# Nanobody design against the MPN domain of CV_3079

The nanobody covers a mostly helical surface on its target, the MPN domain of the UPF0758 protein CV_3079 from Chromobacterium violaceum. Leucine, valine and alanine side chains form a hydrophobic patch there, with several arginines nearby. The nanobody meets this surface mainly through CDR2, CDR3 and part of its framework.

Target sequence: ALSSPQQVRDYLRLSIGRREVETFVVIFLSAQNRLIEVEEVFKGTLTETRVYPREVLRRALRHNAAALIIAHNHPSGVSEPSSADRVLTDTLKRALELVDIRLLDHFVVTGGHAESFAERGWL

Starting nanobody: QVQLQESGGGLVQPGGSLRLSCSASGSLGSEYVAGWYRQALGKQRELVANIFGDGYTRYIDSVKGRFTISRDNAKNMVYLQMNSLKPEDTAVYFCNAFRILPSRGGGVDVYWGQGTQVTVSS

Structure prediction before any mutation:
Amino acid sequence: ALSSPQQVRDYLRLSIGRREVETFVVIFLSAQNRLIEVEEVFKGTLTETRVYPREVLRRALRHNAAALIIAHNHPSGVSEPSSADRVLTDTLKRALELVDIRLLDHFVVTGGHAESFAERGWL
Amino acid sequence: QVQLQESGGGLVQPGGSLRLSCSASGSLGSEYVAGWYRQALGKQRELVANIFGDGYTRYIDSVKGRFTISRDNAKNMVYLQMNSLKPEDTAVYFCNAFRILPSRGGGVDVYWGQGTQVTVSS
Repeated sequence: ALSSPQQVRDYLRLSIGRREVETFVVIFLSAQNRLIEVEEVFKGTLTETRVYPREVLRRALRHNAAALIIAHNHPSGVSEPSSADRVLTDTLKRALELVDIRLLDHFVVTGGHAESFAERGWL
Repeated sequence: QVQLQESGGGLVQPGGSLRLSCSASGSLGSEYVAGWYRQALGKQRELVANIFGDGYTRYIDSVKGRFTISRDNAKNMVYLQMNSLKPEDTAVYFCNAFRILPSRGGGVDVYWGQGTQVTVSS
């Protein structure tokens, strides 16, 4: 179970932090912040990345989620979020708010670290 | 650019029915999520229902079983059938449509109508 921010960080680092391919993960939560499901929502090529927010939205609604945590790894080992990561996050936050779903955080993870958008004040 | 215009609001007694319509001046393709929202006096605007291009619908709990959202993409219309109306359904109802832009940079196109008043009183 994922019952604290540190447990979320540890889970993400262990599950995707050392992967050699960029992997995008969504944690779907109930209105009581209980885990519903964890899914890898990765769409393989550069031309496919524009689909991520729409697919995340669809899956959130199908899970009847009230809140989400999203995460992805940087195979480079650098946990600093890119400008593209920030734009994606803003886009997703705006879309989710329209359907009354909260985006709680976005983590950029490596084997050794998990960087939080919320702690940076970006969410 | 899409312009939305609501119609069908009015005064109705409790237990009555109304059908709201929302016409779009531009094409509402399947990439658009359409919806109805409402704002009661002194309250924040709240979601009532969404309908996706593939027909998936979602309702807030207080209207489930009483309200039905539908869309006719050929006519660029979105509808809200409201049955078994209660005084607490009184609000200005807004039509909404949004899409997530397909570019890697993302973005959300959001369009709102001007709203139509629904009043449920005895």

All structures and outcomes here are computed rather than measured, with each effect judged by comparing predicted interfaces. Each mutant is made from the best design so far, called the template, and compared with it. Numbering is sequential along each chain and follows no antibody scheme.

## 1. A34L

In the starting nanobody, CDR1 residue A34 has no consistent contact with the target. Enlarging it to leucine is predicted to diminish binding sharply. The mutant has no reliable pose, so contacts cannot explain the loss, though the larger side chain may crowd the nanobody's own structure.

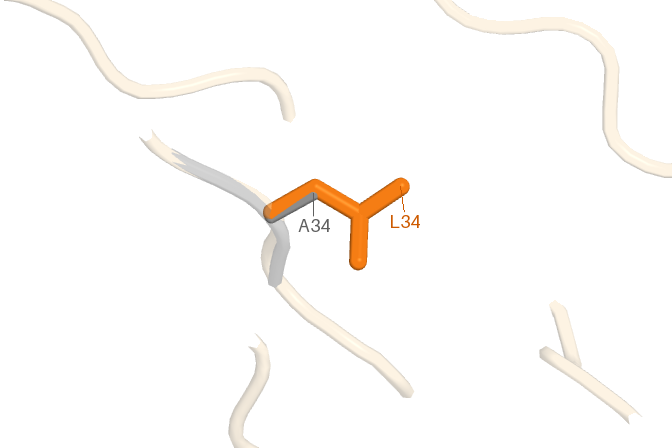
A34L laid onto the template's pose, with the old side chain gray and the new one orange; target residues, blue in other close-ups, are too distant to draw. These views use one predicted model apiece and draw its polar contacts as dashes; a bond that most other predictions lack is treated as absent in the text.

## 2. I100W and R104H

Both mutations fall in CDR3, where I100 rests against target P53, R54 and A95, and R104 grazes target T49. Together they are predicted to diminish binding greatly, and the complex can no longer be modelled with confidence. Tryptophan may be too bulky for the space isoleucine fills, but its effect cannot be separated from the histidine's.

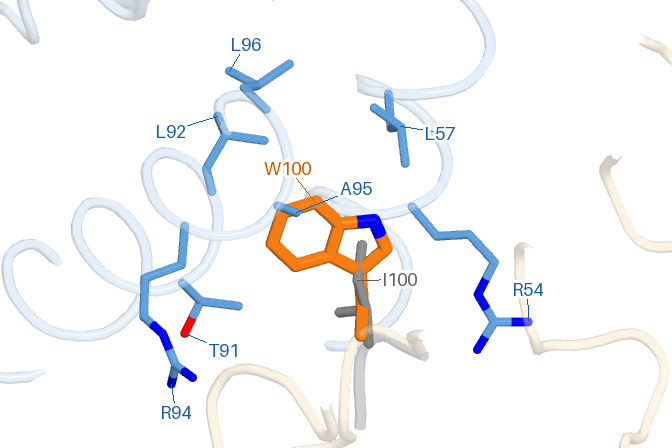
I100W laid onto the template's pose, among target R54, L57, T91, L92, R94, A95 and L96.

## 3. E31D and R104E

This mutant shortens E31 in CDR1, which lightly touches target R54, and reverses the charge of R104, which brushes target T49. The pair is predicted to boost binding and becomes the template.

The new contacts are also faint, D31 with target R54 and E104 with target V87, and do not explain the gain. A more negative nanobody might suit this arginine-rich surface, but neither mutation can take the credit alone.

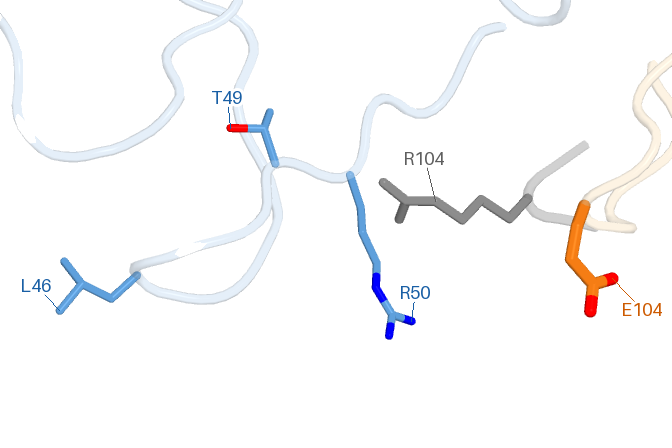
R104E with target L46, T49 and R50.

## 4. V108G

In the new template, CDR3 residue V108 lies against target R94 and hydrogen-bonds to it through its own backbone. Removing the side chain is predicted to diminish binding severely. No dependable pose emerges. Glycine offers almost no packing surface and makes a loop more flexible, and either could account for the loss.

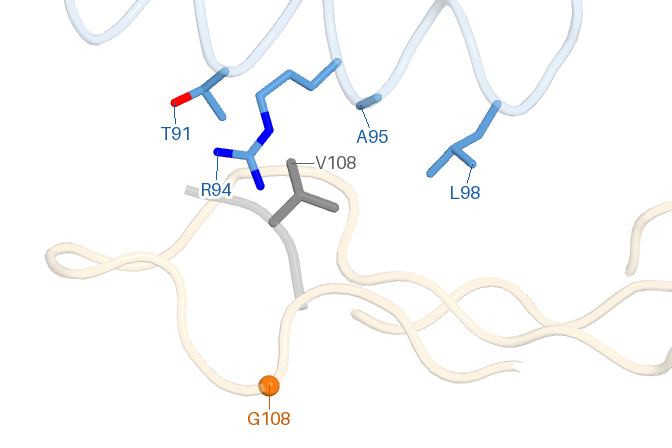
V108G overlaid on the template's pose, beside target T91, R94, A95 and L98.

## 5. Y56E and I100L

Y56 in CDR2 leans on target L61 and R62 and hydrogen-bonds to their backbone, while I100 contacts target P53, R54 and A95. With glutamate and leucine in their places, predicted binding is greatly diminished and the nanobody's placement is uncertain. Glutamate lacks tyrosine's ring and hydroxyl donor, and leucine branches differently from isoleucine, so either could spoil the fit.

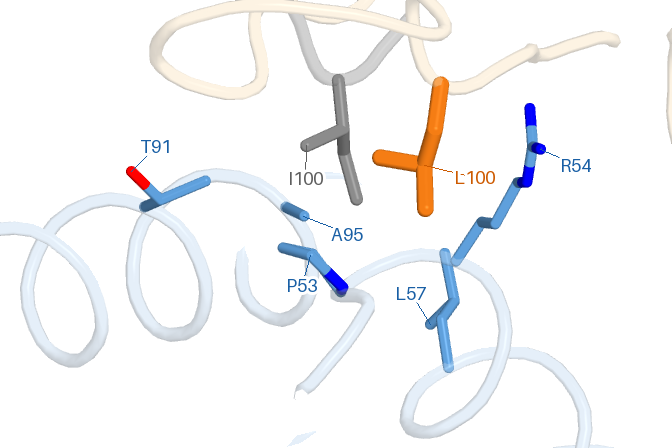
I100L with target P53, R54, L57, T91 and A95.

## 6. D54E and V108Q

D54 in CDR2 forms a salt bridge with target R58, and V108 sits against target R94. Lengthening the acid and swapping the valine for glutamine is predicted to diminish binding steeply. There is no trustworthy pose to inspect. The longer acid may misplace its charge, or the polar amide may suit position 108 poorly.

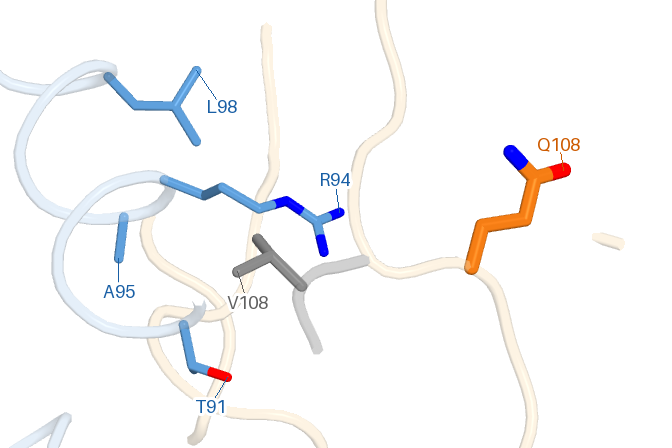
V108Q laid onto the template's pose, near target T91, R94, A95 and L98.

## 7. D54F and F98Y

This mutant replaces the aspartate paired with target R58 and adds a hydroxyl to F98, a CDR3 residue covering target L57, A95, L98 and V99. The combination is predicted to diminish binding heavily, leaving no well-defined complex. Losing a salt bridge and pushing a polar group into a hydrophobic patch are both plausible costs.

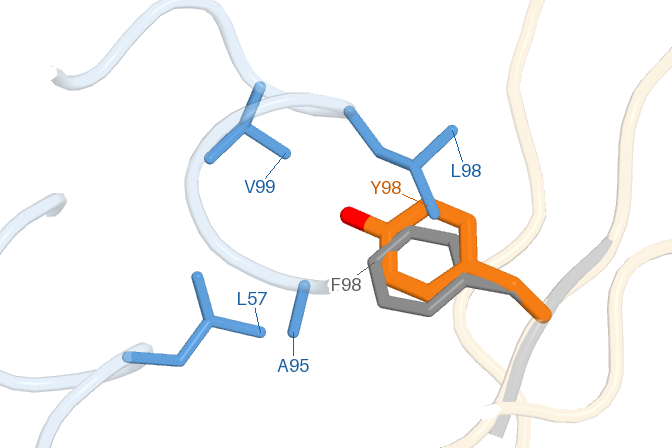
F98Y overlaid on the template's pose, with target L57, A95, L98 and V99.

## 8. F52L

The ring of F52 in CDR2 lies against target L57, R58 and L61. Exchanging it for leucine is predicted to boost binding greatly, and F52L joins E31D and R104E in the template.

L52 keeps target R58 and L61 but gives up L57, and the surrounding contacts shift. Nanobody I100 now reaches target L57, D31 packs against target R54, and D54 gains a salt bridge with target R62. Meanwhile, nanobody S30 loses its backbone hydrogen bond to target R54, and Y56 lets go of target L61. The smaller, still hydrophobic side chain probably allows the neighboring loops to settle into a better fit.

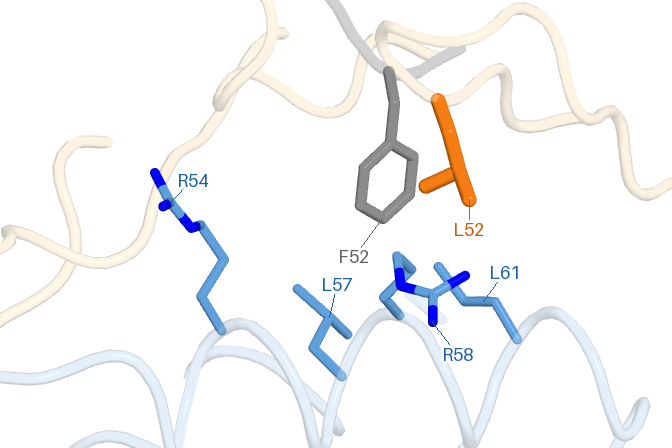
F52L with target R54, L57, R58 and L61.

## 9. Y56N and F98I

Y56 now rests on target R62 and hydrogen-bonds to its backbone, while F98 still covers target L57, A95, L98 and V99. Replacing both aromatic residues is predicted to diminish binding sharply. The mutant cannot be placed reliably, perhaps because the smaller side chains leave too much of the surface uncovered.

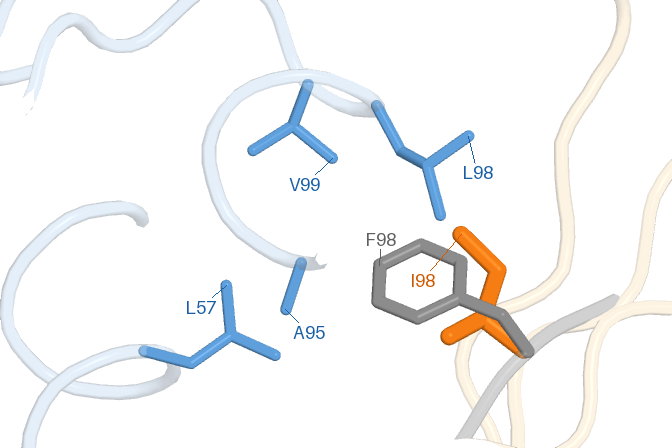
F98I laid onto the template's pose, facing target L57, A95, L98 and V99.

## 10. G107P

The backbone of G107 in CDR3 hydrogen-bonds to target T91. Proline here is predicted to diminish binding, so the template keeps its glycine.

P107 makes no lasting target contact, and nanobody I100 loses target L57. The backbones of nanobody G105 and G106 bond to target T91 instead. Proline has no amide hydrogen and restricts backbone angles, so it likely forces the loop into a less favorable arrangement.

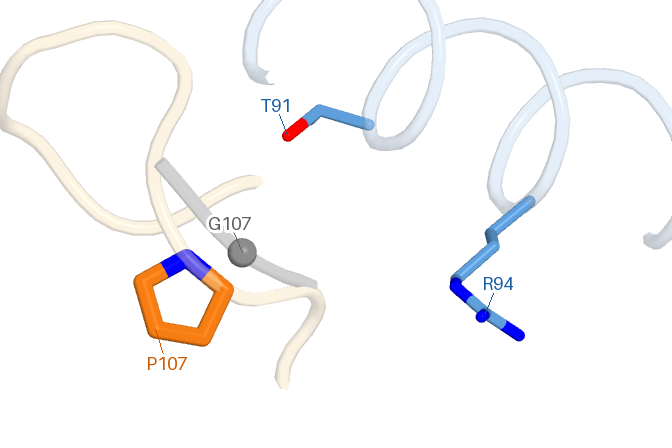
G107P with target T91 and R94.

## 11. F98I

Here isoleucine alone replaces the ring spanning target L57, A95, L98 and V99. The mutation is predicted to diminish binding by a wide margin.

Of those partners, I98 retains only L98. Nanobody G107 also loses its bond to target T91, and V108 loses target A95. Hydrophobicity alone appears insufficient: the ring's reach probably both covers the patch and helps position the rest of CDR3.

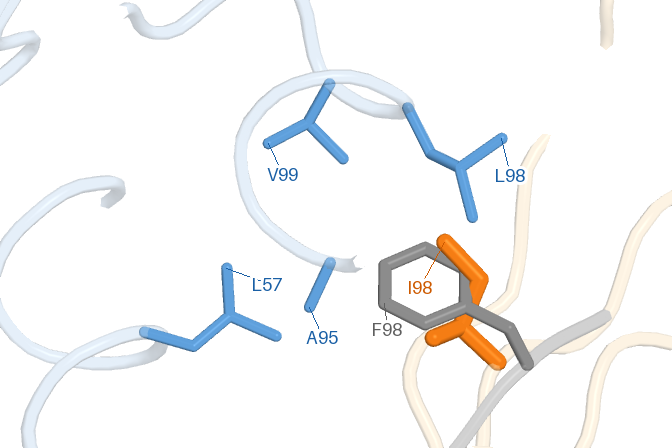
F98I with target L57, A95, L98 and V99.

## 12. E104K

E104 in CDR3 only skims target R50 and V87. Reversing its charge is predicted to leave binding essentially unchanged, and the template keeps E104.

K104 just grazes target V87, so charge seems to matter little at this peripheral position. That weakens the charge explanation for mutant 3 and hints at a role for E31D, although that mutation is not tested alone.

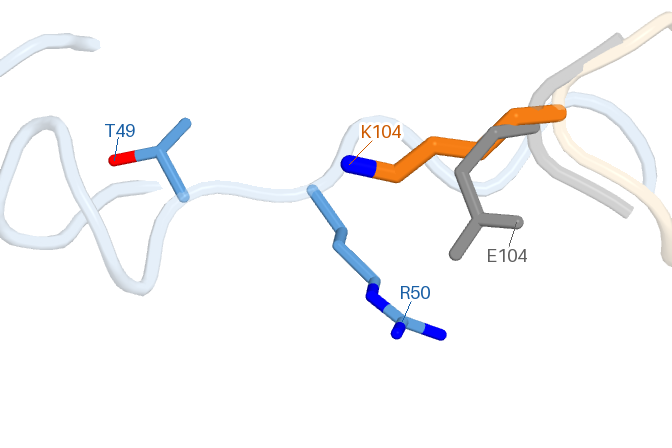
E104K with target T49 and R50.

## 13. V108M

V108, which now contacts target R94 and A95, becomes the longer methionine. Predicted binding holds about level, and valine stays in the template. M108 has the same partners, while nanobody V33 gains a contact with target L61. The site seems to accept a larger hydrophobic side chain without rewarding it.

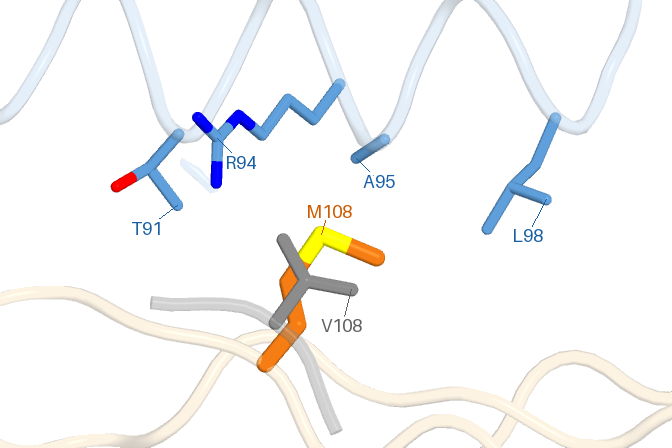
V108M with target T91, R94, A95 and L98.

## 14. G107K and V110N

In CDR3, G107 bonds through its backbone to target T91, and V110 sits against target L98. Mutating both is predicted to diminish binding severely, and no convincing pose remains. Lysine may disfavor a loop shape that glycine allows, or asparagine may be too polar a partner for the target's leucine.

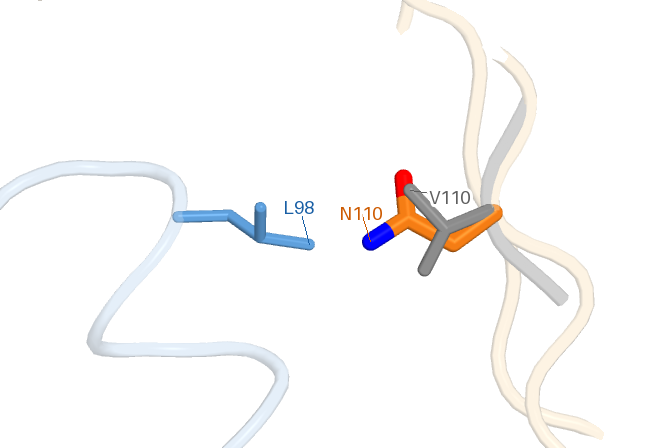
V110N overlaid on the template's pose, beside target L98.

## 15. G105R and V108I

G105 in CDR3 has only a glancing contact with target V87, whereas V108 lies against target R94 and A95. The pair of mutations is predicted neither to boost nor to diminish binding appreciably, and is not carried forward.

R105 and I108 reproduce the old contacts. The simplest reading is that position 105 has room to spare and isoleucine does valine's job.

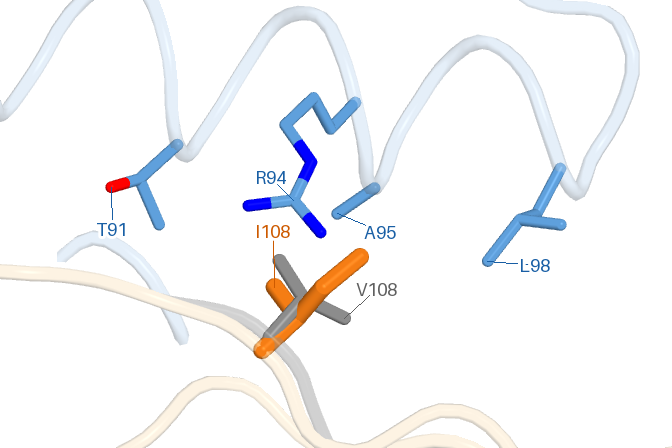
V108I with target T91, R94, A95 and L98.

## 16. F98Y

The only change is a hydroxyl on the ring covering target L57, A95, L98 and V99. This addition is predicted to diminish binding.

Y98 keeps those partners and adds a hydrogen bond to the backbone of target A95, while nanobody N50 gains contact with target V99. However, the nanobody's own R58 loses its bond to the backbone of target A65. Accommodating the hydroxyl and stripping away its water may cost more than the new bond returns.

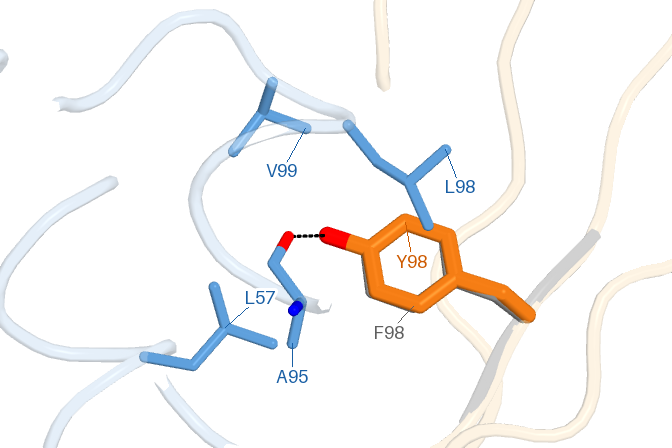
F98Y with target L57, A95, L98 and V99.

## 17. D54Y

In this template, D54 forms a salt bridge with target R62. A tyrosine in its place is predicted to diminish binding. Y54 finds no stable partner, and nanobody R58 again loses its bond to the backbone of target A65. The likely cost is the missing charge pair, which the ring does not replace with packing.

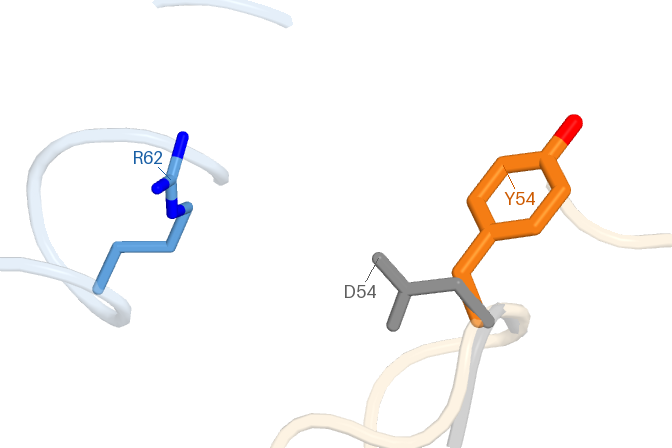
D54Y with target R62.

## The final design

The best design overall is mutant 8, carrying E31D, F52L and R104E. Together these mutations are predicted to boost binding greatly over the starting nanobody, and the interface is modelled with confidence.

Final nanobody: QVQLQESGGGLVQPGGSLRLSCSASGSLGSDYVAGWYRQALGKQRELVANILGDGYTRYIDSVKGRFTISRDNAKNMVYLQMNSLKPEDTAVYFCNAFRILPSEGGGVDVYWGQGTQVTVSS

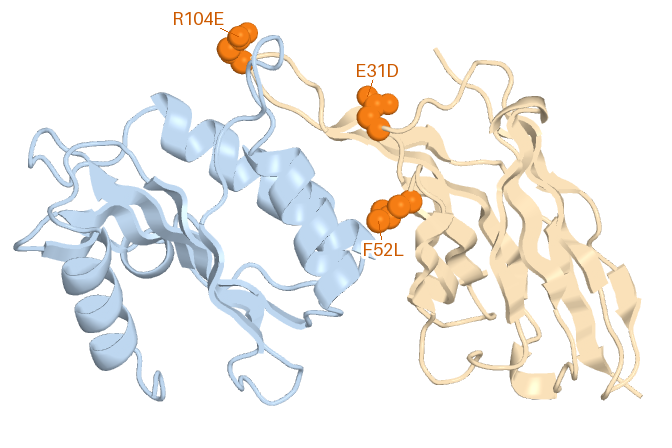
The whole final complex, with the target pale blue, the nanobody pale orange and the side chains that differ from the start as orange spheres.

## What this target wants from a binder

The predictions favor well-fitted nonpolar side chains over target L57, L61, A95, L98 and V99. At nanobody position 98, phenylalanine does better than tyrosine and far better than isoleucine, whereas at position 52 leucine does far better than phenylalanine. Position 108 accepts valine, methionine or isoleucine. Nanobody Y56, I100 and V110 also pack against the target and seem worth keeping, though their replacements are tested only in pairs of mutations.

Around this core, the predictions favor aspartate at 54, facing target R62, and glycine at 107, whose backbone bonds to target T91. In the final model, D31 also forms a salt bridge with target R54. Nanobody Y37 and R58 hydrogen-bond to the target's backbone and L47 rests on target V99 and D100, but no alternatives to them are tested. Positions 104 and 105 appear tolerant.

The changes to avoid, by these predictions, are leucine at 34, glycine at 108, proline at 107, an aromatic ring in place of the acid at 54, and a smaller or more polar side chain at 98.